# Antibody variants against a bacterial HicB-like antitoxin

The target was a bacterial HicB-like antitoxin domain-containing protein, with the sequence: MQRRFKVILEKNDSNGYTVTVPALPGCVTQGKNKSEALERIREAIQGYLEALEIEGLPMPESDIDVAEVEVAYGV

Starting antibody Fv (heavy chain H: and light chain L:, each numbered sequentially): VH: QVQLVQSGAEVKKPGASVKVSCKASGYTFLGYFINWMRQAPGQGLEWMGWIFPIYGETKYADKFQGRVTFTLDTSISTAYMELSRLRSDDTAVYYCARLPNFTGDNDAYWGQGTLVTVSS VL: DVVMTQSPLSLPVTLGQPASISCRSSQSLLYGSGKNYLHWYLQKPGQSPQLLIYKASNRASGVPDRFSGSGSGTDFTLKISRVEAEDVGVYYCMQMKHSPKTFGQGTKLEIK

Computed backbone of the complex, before any changes:
């Protein structure tokens, strides 16, 4: 079964990346670079979904939307 | 540096309750199951259940259903196990652990253990 | 409950020699086409258990390559190619495919 999940990559204090998955609360990993971080989060997503299935916990119904909002602020 | 630090040893009388704490640090507390195990002196490991902090869901082994409760204080990244109506055969070292529940989660982290002695 | 049966329960070994521990599950631990939810732990004297092998065949971080795991479905094996003094302790297999999660009885490895 193939599903797509949006991920958020944030540069962390170690010059690597922390990756989160908005549709899967608490699904988080890190990597030394973007490539490693993306590979690790793919594995984490697979494991997260497998754990939900094995334990009979609810699966996420849909992914999230991403938008940009421009705001004027300060000076 | 993932760390699970448990509360200290306890001595209880039969019929009492005990509540063991497990404070997590070094990782995103909400994202991982916390499992509870125990080990009676000189014996093997026994799984008691898990709590999944993000959903607040719990699973208890049938043997402990009705006597054990897992709770959380997410503000201090702490899990609790409370075992009631204690008997002498509940004497054991109790462990909390983050176990490999996901693909890519290739490590396990165990608390140092909490000895609970139940004696009359 | 899924019964995990280890063999042998006591394993005296000469330093430098190989060791092998069998673990049999009363139900299949296979998920999908190749993932077996079977883990191996070592509990050294006076310590908490430490993970050696996860999902049947993967070495945990920091575990020497003289440790290896194999098997699928219901039959699993942990092997130590050359036993060292630090390997003394009790070895447990644990299944996490079925509820309740269960451990084998333990295999006590000691140097003879």
């Amino acid at each position: 079964m193939q599903r797509r999940f949006k991920v958020i990559l944030e540069k962390n204090d170690s010059n690597g990346y922390t990756v989160t998955v908005p549709a899967l609360p608490g699904c988080v990993t890190q990597g030394k670079n973007k490539s490693e971080a993306l590979e690790r989060i793919r594995e984490a997503i697979q494991g997260y979904l497998e754990a939900l299935e094995i334990e009979g916990l609810p699966m996420p119904e849909s992914d999230i939307d991403v938008a940009e909002v421009e705001v004027a602020y300060g000076v | 540096q993932v760390q699970l630090v448990q509360s200290g040893a306890e001595v209880k009388k039969p019929g009492a309750s005990v509540k063991v704490s497990c404070k997590a640090s070094g990782y995103t507390f909400l994202g991982y199951f916390i499992n509870w195990m125990r080990q009676a002196p000189g014996q093997g490991l026994e799984w008691m259940g898990w709590i999944f902090p993000i959903y607040g869901e719990t699973k208890y082994a049938d043997k402990f259903q009705g006597r054990v409760t897992f709770t959380l204080d997410t503000s201090i990244s702490t899990a609790y196990m409370e075992l009631s109506r204690l008997r002498s055969d509940d004497t054991a070292v109790y462990y909390c652990a983050r176990l490999p529940n996901f693909t890519g989660d290739n490590d396990a982290y165990w608390g140092q253990g909490t000895l609970v002695t139940v004696s009359s | 409950d899924v019964v995990m049966t280890q063999s042998p329960l006591s394993l005296p070994v000469t330093l430098g020699q190989p060791a092998s521990i069998s673990c049999r599950s009363s139900q299949s631990l296979l998920y999908g086409s190749g993932k077996n939810y079977l883990h191996w732990y070592l509990q050294k004297p006076g310590q908490s258990p430490q993970l050696l092998i996860y999902k049947a065949s993967n070495r945990a971080s920091g575990v020497p390559d003289r440790f290896s795991g194999s098997g699928s479905g219901t039959d699993f094996t942990l092997k130590i190619s050359r036993v060292e003094a630090e390997d003394v302790g009790v070895y447990y297999c644990m299944q996490m495919k079925h509820s309740p999660k269960t451990f084998g009885q333990g295999t006590k490895l000691e140097i003879k």

All structures and binding outcomes below were computed predictions, not laboratory measurements.

1. The mutant with Y to M at position H:55 was predicted to bind on par with the parent sequence, here the starting antibody. In CDR-H2, the tyrosine had rested against target L57, and methionine reached both target L52 and L57. Contact with target Y48 also passed from H:F102 to H:T103. Either side chain seemed to suit these nonpolar leucines, and the change was not kept.

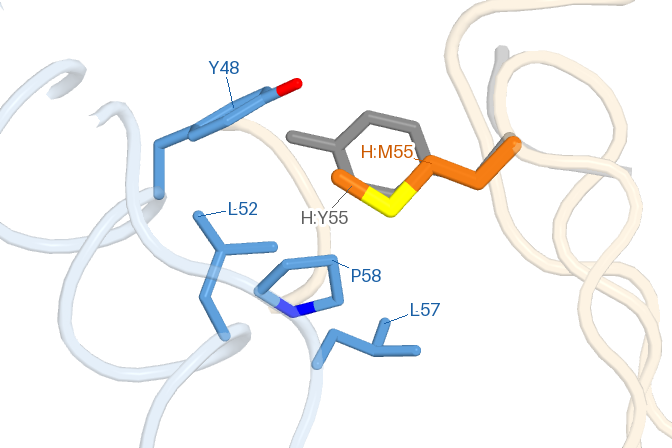
Y to M at position H:55, with the old side chain in gray, the new one in orange, and target Y48, L52, L57 and P58 in blue. Dashes in these pictures mark polar contacts in a single prediction; some don't hold up in repeat predictions, and the text doesn't count them.

2. With G to D at position H:31, predicted binding held steady against the parent sequence. This CDR-H1 glycine had only grazed G26 in a target loop, whereas aspartate lay against it. The closer fit brought no evident benefit, so glycine stayed.

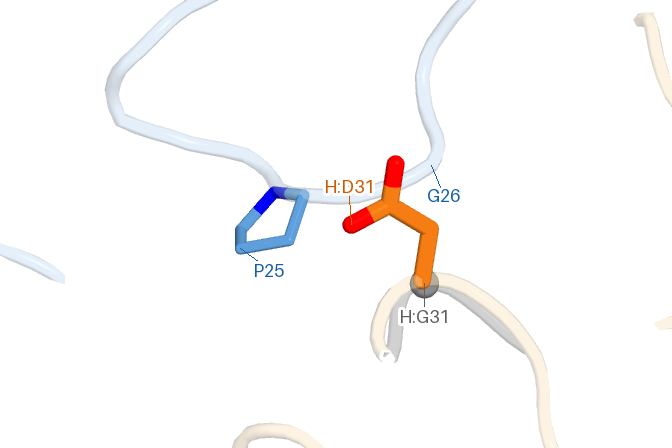
G to D at position H:31 near target P25 and G26, with the old binder superimposed on the new pose.

3. Introducing W to K at position H:50 decreased the predicted affinity. The CDR-H2 tryptophan had covered target E55 and L57 and formed a hydrogen bond to E55. The lysine mutant could not be placed reliably on the target, so its contacts were unknown. Although lysine can pair with glutamate, it probably could not replace a rigid ring that offered both a broad surface and a hydrogen bond donor. Tryptophan was retained.

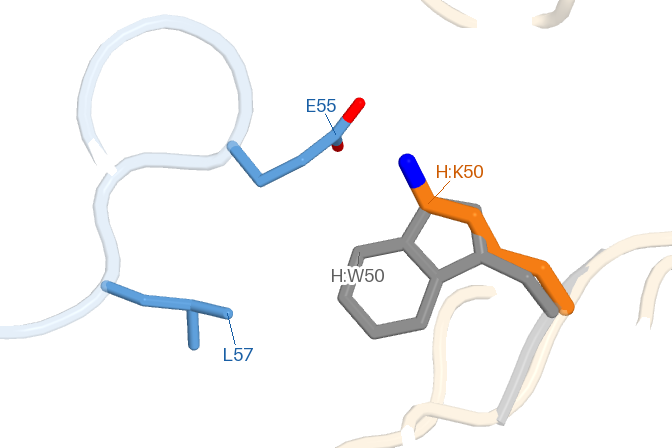
W to K at position H:50, shown with target E55 and L57.

4. Following Y to H at position L:37, the modelled complex was about as stable as that of the parent sequence. The CDR-L1 tyrosine had donated a hydrogen bond to target E50 and leaned on target I54, both helical residues. Histidine preserved only the I54 contact, suggesting that the hydrogen bond was dispensable. The change was set aside.

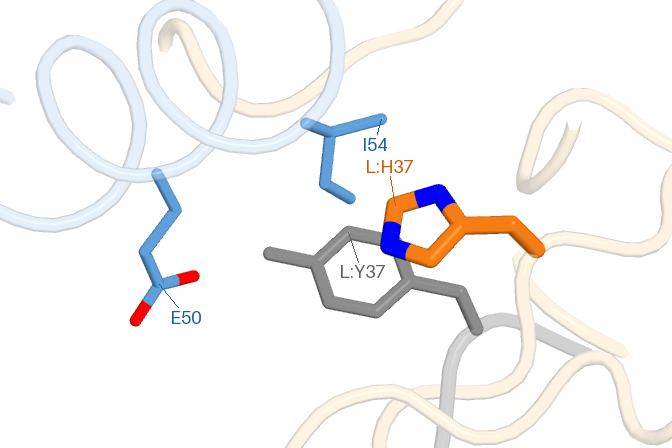
Y to H at position L:37, beside target E50 and I54.

5. Carrying E to N at position H:57, the antibody was expected to attach about as firmly as the parent sequence. The CDR-H2 glutamate had lain against target L57, which the shorter asparagine scarcely reached. Neither that contact nor the negative charge appeared to contribute much, and the parent sequence stood.

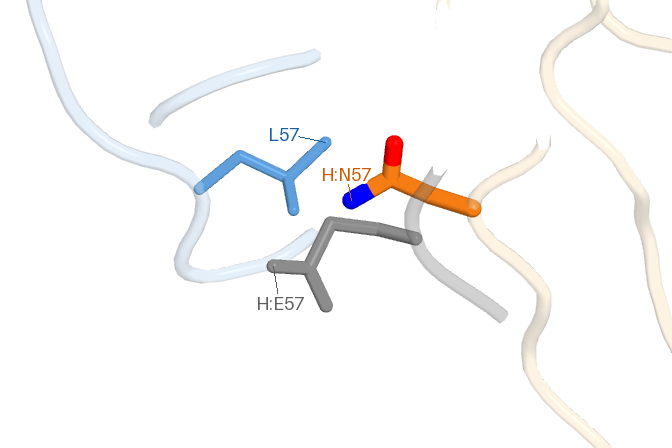
E to N at position H:57, next to target L57.

6. The prediction for F to L at position H:33 placed it level with the parent sequence. In CDR-H1, phenylalanine had touched target E55 and L57, while leucine met only E55. A smaller hydrophobic side chain seemed adequate in this background, but it was not adopted.

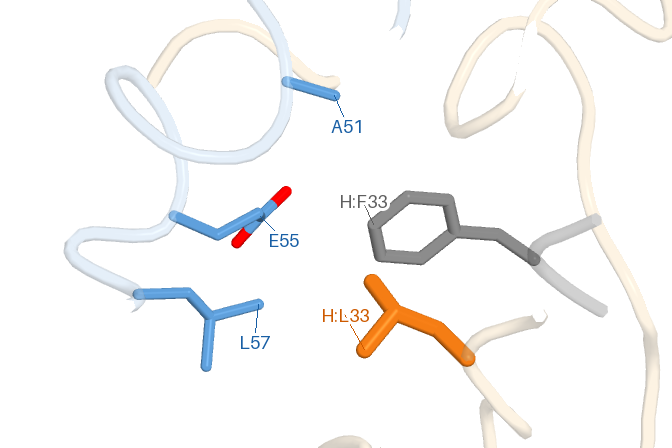
F to L at position H:33, with target A51, E55 and L57.

7. The mutant with E to Y at position H:57 was predicted to match the parent sequence in binding. Tyrosine maintained the contact with target L57 and extended to target P58. Aromatic rings often sit well against proline, yet this position seemed as indifferent to added contact as it had been to reduced contact with asparagine. Glutamate remained.

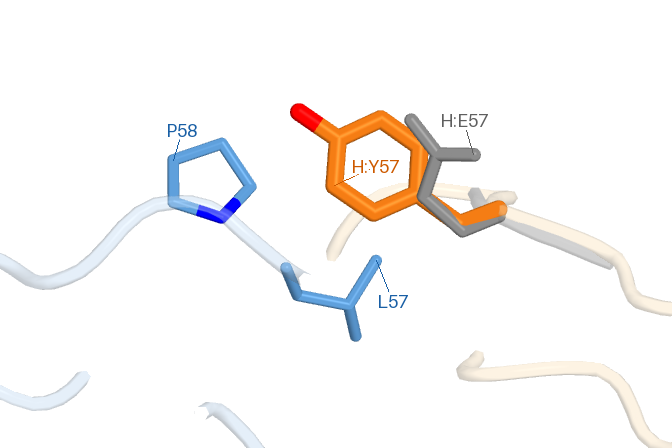
E to Y at position H:57, alongside target L57 and P58.

8. With F to V at position H:102, computed binding stayed close to that of the parent sequence. The CDR-H3 phenylalanine had pressed against Y48 and A51 on the target helix, whereas valine merely brushed A51. The ring apparently provided little net benefit despite its contacts. Valine was not carried forward.

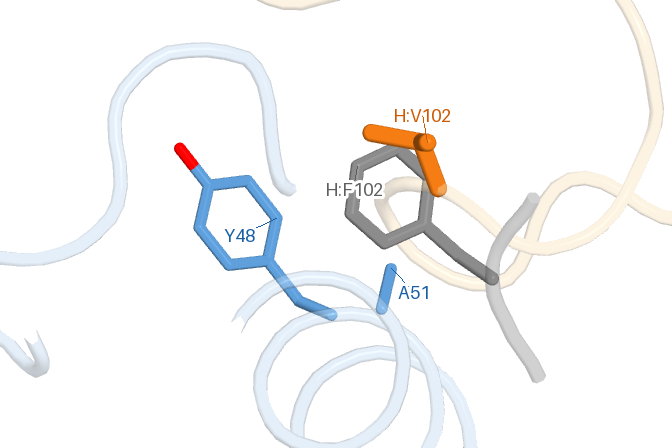
F to V at position H:102 near target Y48 and A51, with the old binder overlaid on the new pose.

9. Introducing F to G at position H:102 increased the predicted affinity. Glycine gave up the ring's packing against target Y48 and A51, staying just within reach of A51, while neighboring H:T103 settled against Y48. Since valine had also removed the ring without helping, the gain may have come from glycine's backbone freedom or its complete lack of side-chain bulk. This mutant became the parent sequence.

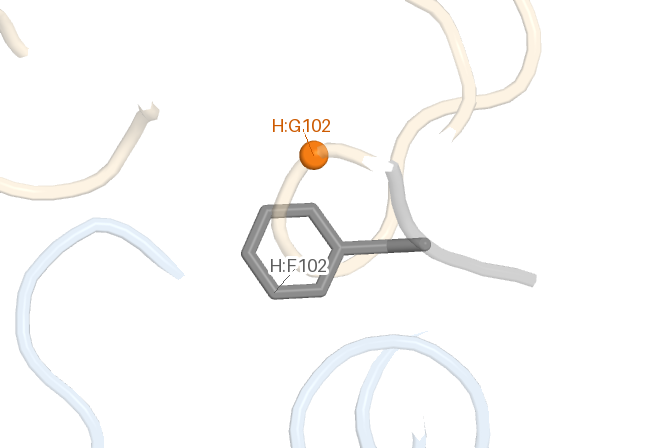
F to G at position H:102, with the old binder overlaid on the new pose and no target residue near enough to be drawn.

10. Following T to L at position H:103, the complex was predicted to be about as stable as that of the new parent sequence. Threonine had contacted target Y48. Leucine touched both Y48 and A51, and its backbone formed a hydrogen bond with the backbone of target G47. These additions did not translate into an advantage, for reasons the contacts left unclear, and threonine was kept.

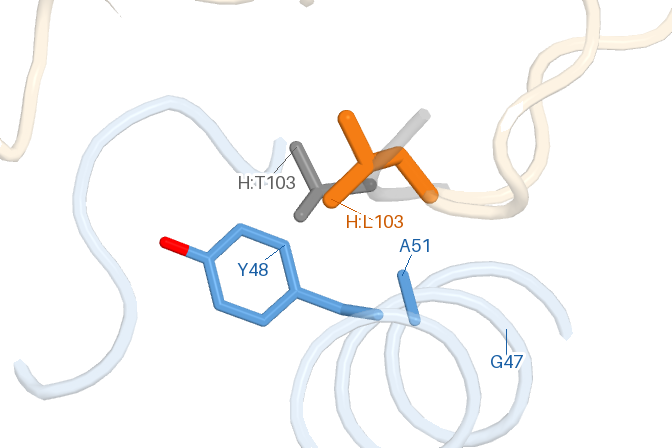
T to L at position H:103, with target G47, Y48 and A51.

11. Carrying Y to I at position L:37, the antibody was expected to hold the target with much the same firmness. Like histidine earlier, isoleucine stayed against target I54 and lost the hydrogen bond to target E50. This time L:K55 formed a salt bridge with E50. That pairing may have offered some compensation, although both replacements suggested that the tyrosine hydroxyl was optional. The parent sequence was unchanged.

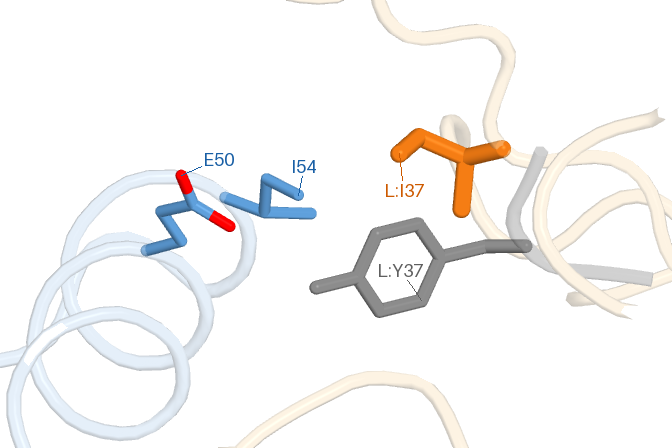
Y to I at position L:37, near target E50 and I54.

12. The prediction for N to Q at position H:101 placed it far above the parent sequence. This CDR-H3 asparagine had made only glancing contact with target A51, but glutamine formed a hydrogen bond to target E55. Its extra methylene group probably brought the amide within reach of the carboxylate. The surroundings also adjusted: H:F33 gained contact with target A51, H:Y55 formed a hydrogen bond to target Y48, and H:T103 moved from target Y48 to A44. The large gain may have reflected this wider refitting as well as the glutamine's own bond. The change joined H:G102 in the parent sequence.

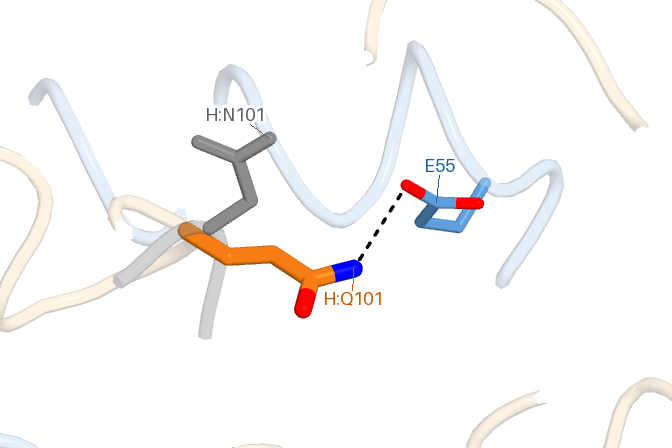
N to Q at position H:101, shown with target E55.

13. The mutant with T to L at position H:103, now made alongside H:Q101, was predicted to bind more weakly than the parent sequence. Leucine lay against target Y48 in place of threonine's contact with A44. Although H:Q101 gained packing against target E55 and L:Y37 against target E50, H:F33 lost target A51 and H:F52 lost target Y48. A bulkier residue that had been harmless in mutant 10 thus seemed to disturb the arrangement that came with glutamine. The change was dropped.

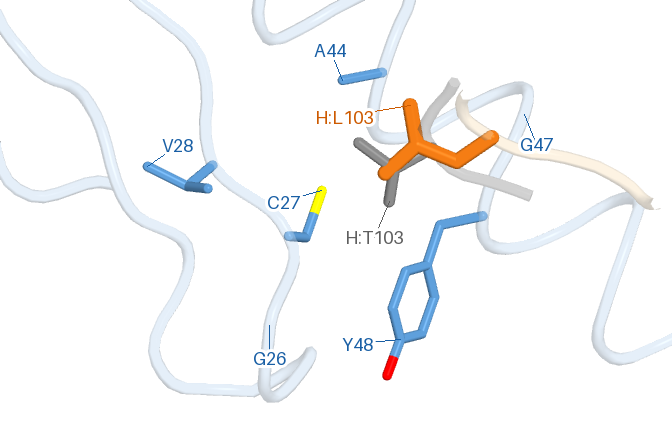
T to L at position H:103, among target G26, C27, V28, A44, G47 and Y48.

14. With F to L at position H:52, predicted binding deteriorated sharply against the parent sequence. The CDR-H2 phenylalanine had spanned target Y48 and L57, while leucine hardly reached L57. H:T103 also lost contact with target A44. H:D105 no longer sat near the similarly charged target E50, but any relief from repulsion was evidently too small to compensate. Leucine probably lacked the reach and flat face needed here, and phenylalanine stayed.

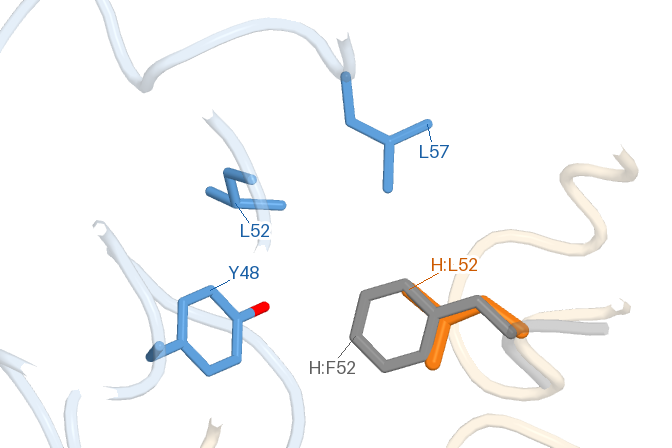
F to L at position H:52, with target Y48, L52 and L57.

15. Introducing F to Y at position H:52 left the predicted affinity essentially unchanged. Tyrosine remained against target L57 but no longer packed against Y48. Set beside the leucine result, this suggested that an aromatic ring seated on L57 mattered more than the Y48 contact itself. The change was not taken forward.

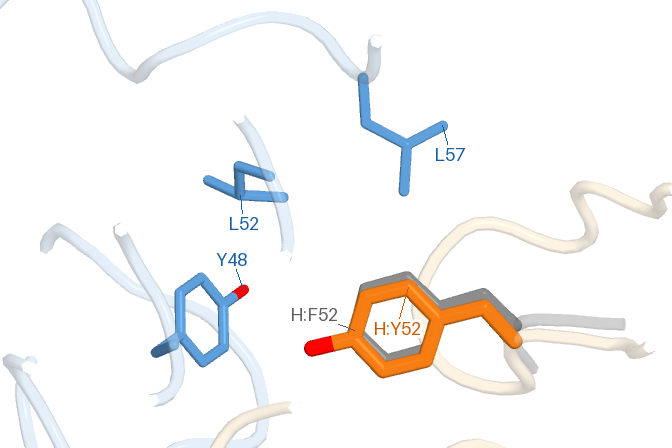
F to Y at position H:52, with target Y48, L52 and L57.

16. Following I to A at position H:54, the modelled complex was more stable than that of the parent sequence. Both side chains touched target P25 from CDR-H2. With alanine, however, CDR-H1 gained contacts: H:L30 met target P25 and G26, and H:T28 met V28 on a target strand. The hydrogen bond from H:Y55 to target Y48 was lost. Trimming the branched side chain presumably let the neighboring antibody loop approach the target, outweighing that loss. This mutant became the parent sequence.

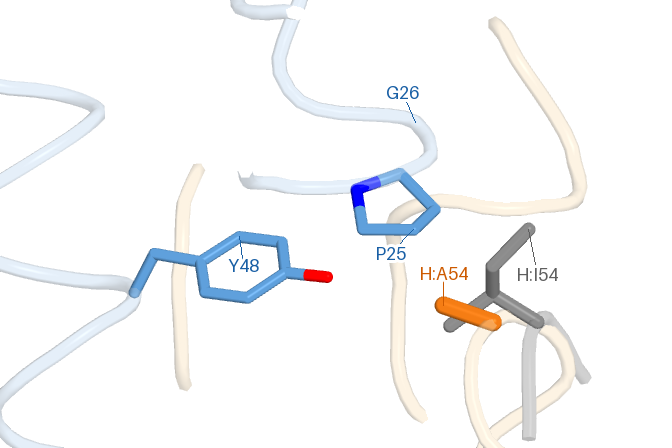
I to A at position H:54, near target P25, G26 and Y48.

17. Carrying F to L at position H:52, this time with H:A54 present, the antibody was expected to attach less firmly than the parent sequence. The ring's packing against target Y48 and L57 gave way to faint contact with target L52 and L57. H:Y55 shifted from target L57 to Y48, and H:L30 came away from target P25 and G26. The preference for an aromatic residue appeared to persist in this background, so leucine was again discarded.

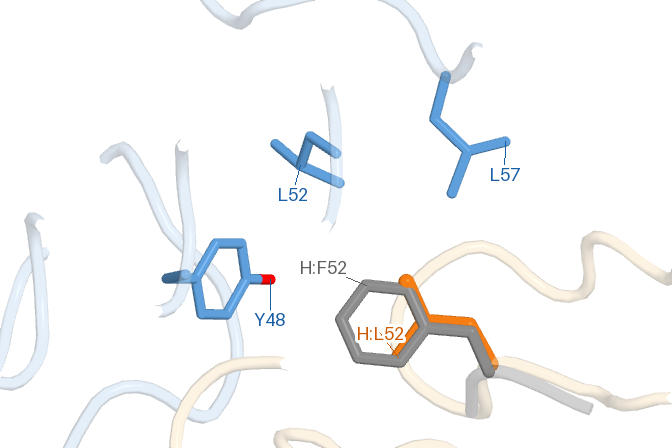
F to L at position H:52, beside target Y48, L52 and L57.

18. The prediction for F to L at position H:33 placed it below the parent sequence. Phenylalanine had by now covered target A51, E55 and L57, whereas leucine only skimmed E55. H:L30 again lost target P25 and G26, and the separation of H:D105 from target E50 did not offset the losses. The same change had been neutral in mutant 6, suggesting that the ring became more important as the surrounding fit developed. Phenylalanine was retained.

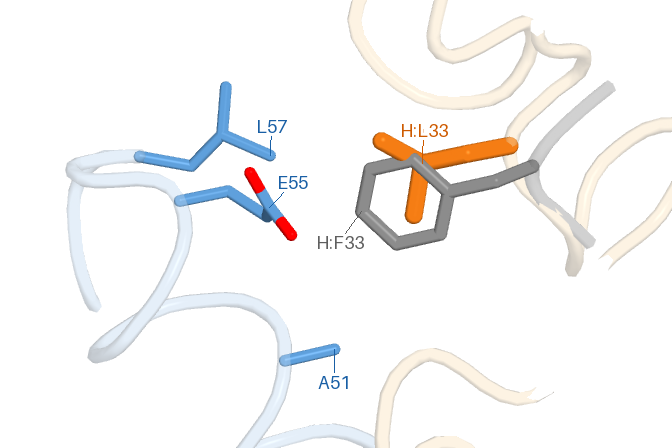
F to L at position H:33, near target A51, E55 and L57.

The best design overall was mutant 16, which was predicted to bind far better than the starting antibody. It combined F to G at position H:102, N to Q at position H:101 and I to A at position H:54.

Final sequence: VH: QVQLVQSGAEVKKPGASVKVSCKASGYTFLGYFINWMRQAPGQGLEWMGWIFPAYGETKYADKFQGRVTFTLDTSISTAYMELSRLRSDDTAVYYCARLPQGTGDNDAYWGQGTLVTVSS VL: DVVMTQSPLSLPVTLGQPASISCRSSQSLLYGSGKNYLHWYLQKPGQSPQLLIYKASNRASGVPDRFSGSGSGTDFTLKISRVEAEDVGVYYCMQMKHSPKTFGQGTKLEIK

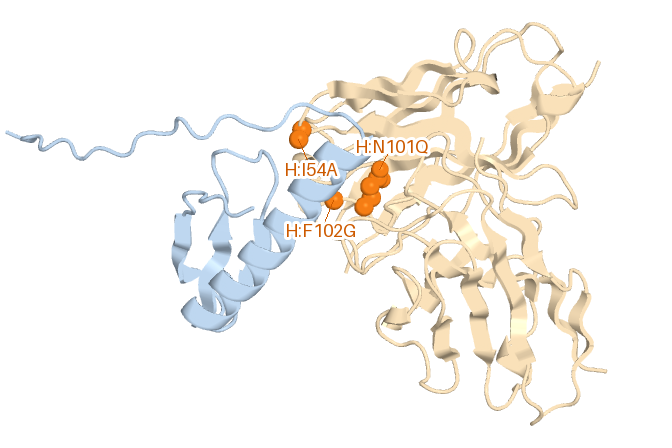
The whole final complex, with the target in pale blue, the antibody in pale orange and the side chains that differ from the start as orange spheres.

Against this target, the predictions favored aromatic side chains at H:33, H:50 and H:52, gathered around target L57 and the helical residues Y48, A51 and E55. Either phenylalanine or tyrosine served at H:52. In the best model, target E55 also had polar partners, with hydrogen bonds from H:W50 and H:Q101 and a salt bridge from L:K101. Along the same helix, L:Y31 covered target E50, E53 and I54, and L:K35 paired with E50, although these light-chain lysines and L:Y31 were never varied.

Around that core, the predictions favored glutamine over the shorter asparagine at H:101, and small residues nearby: glycine at H:102, alanine at H:54 and threonine at H:103. Positions H:31, H:55, H:57 and L:37 tolerated the replacements tried without benefit. The changes to avoid were lysine at H:50, leucine at H:52 and, in the later backgrounds, leucine at H:33 or H:103, even though both had earlier appeared harmless.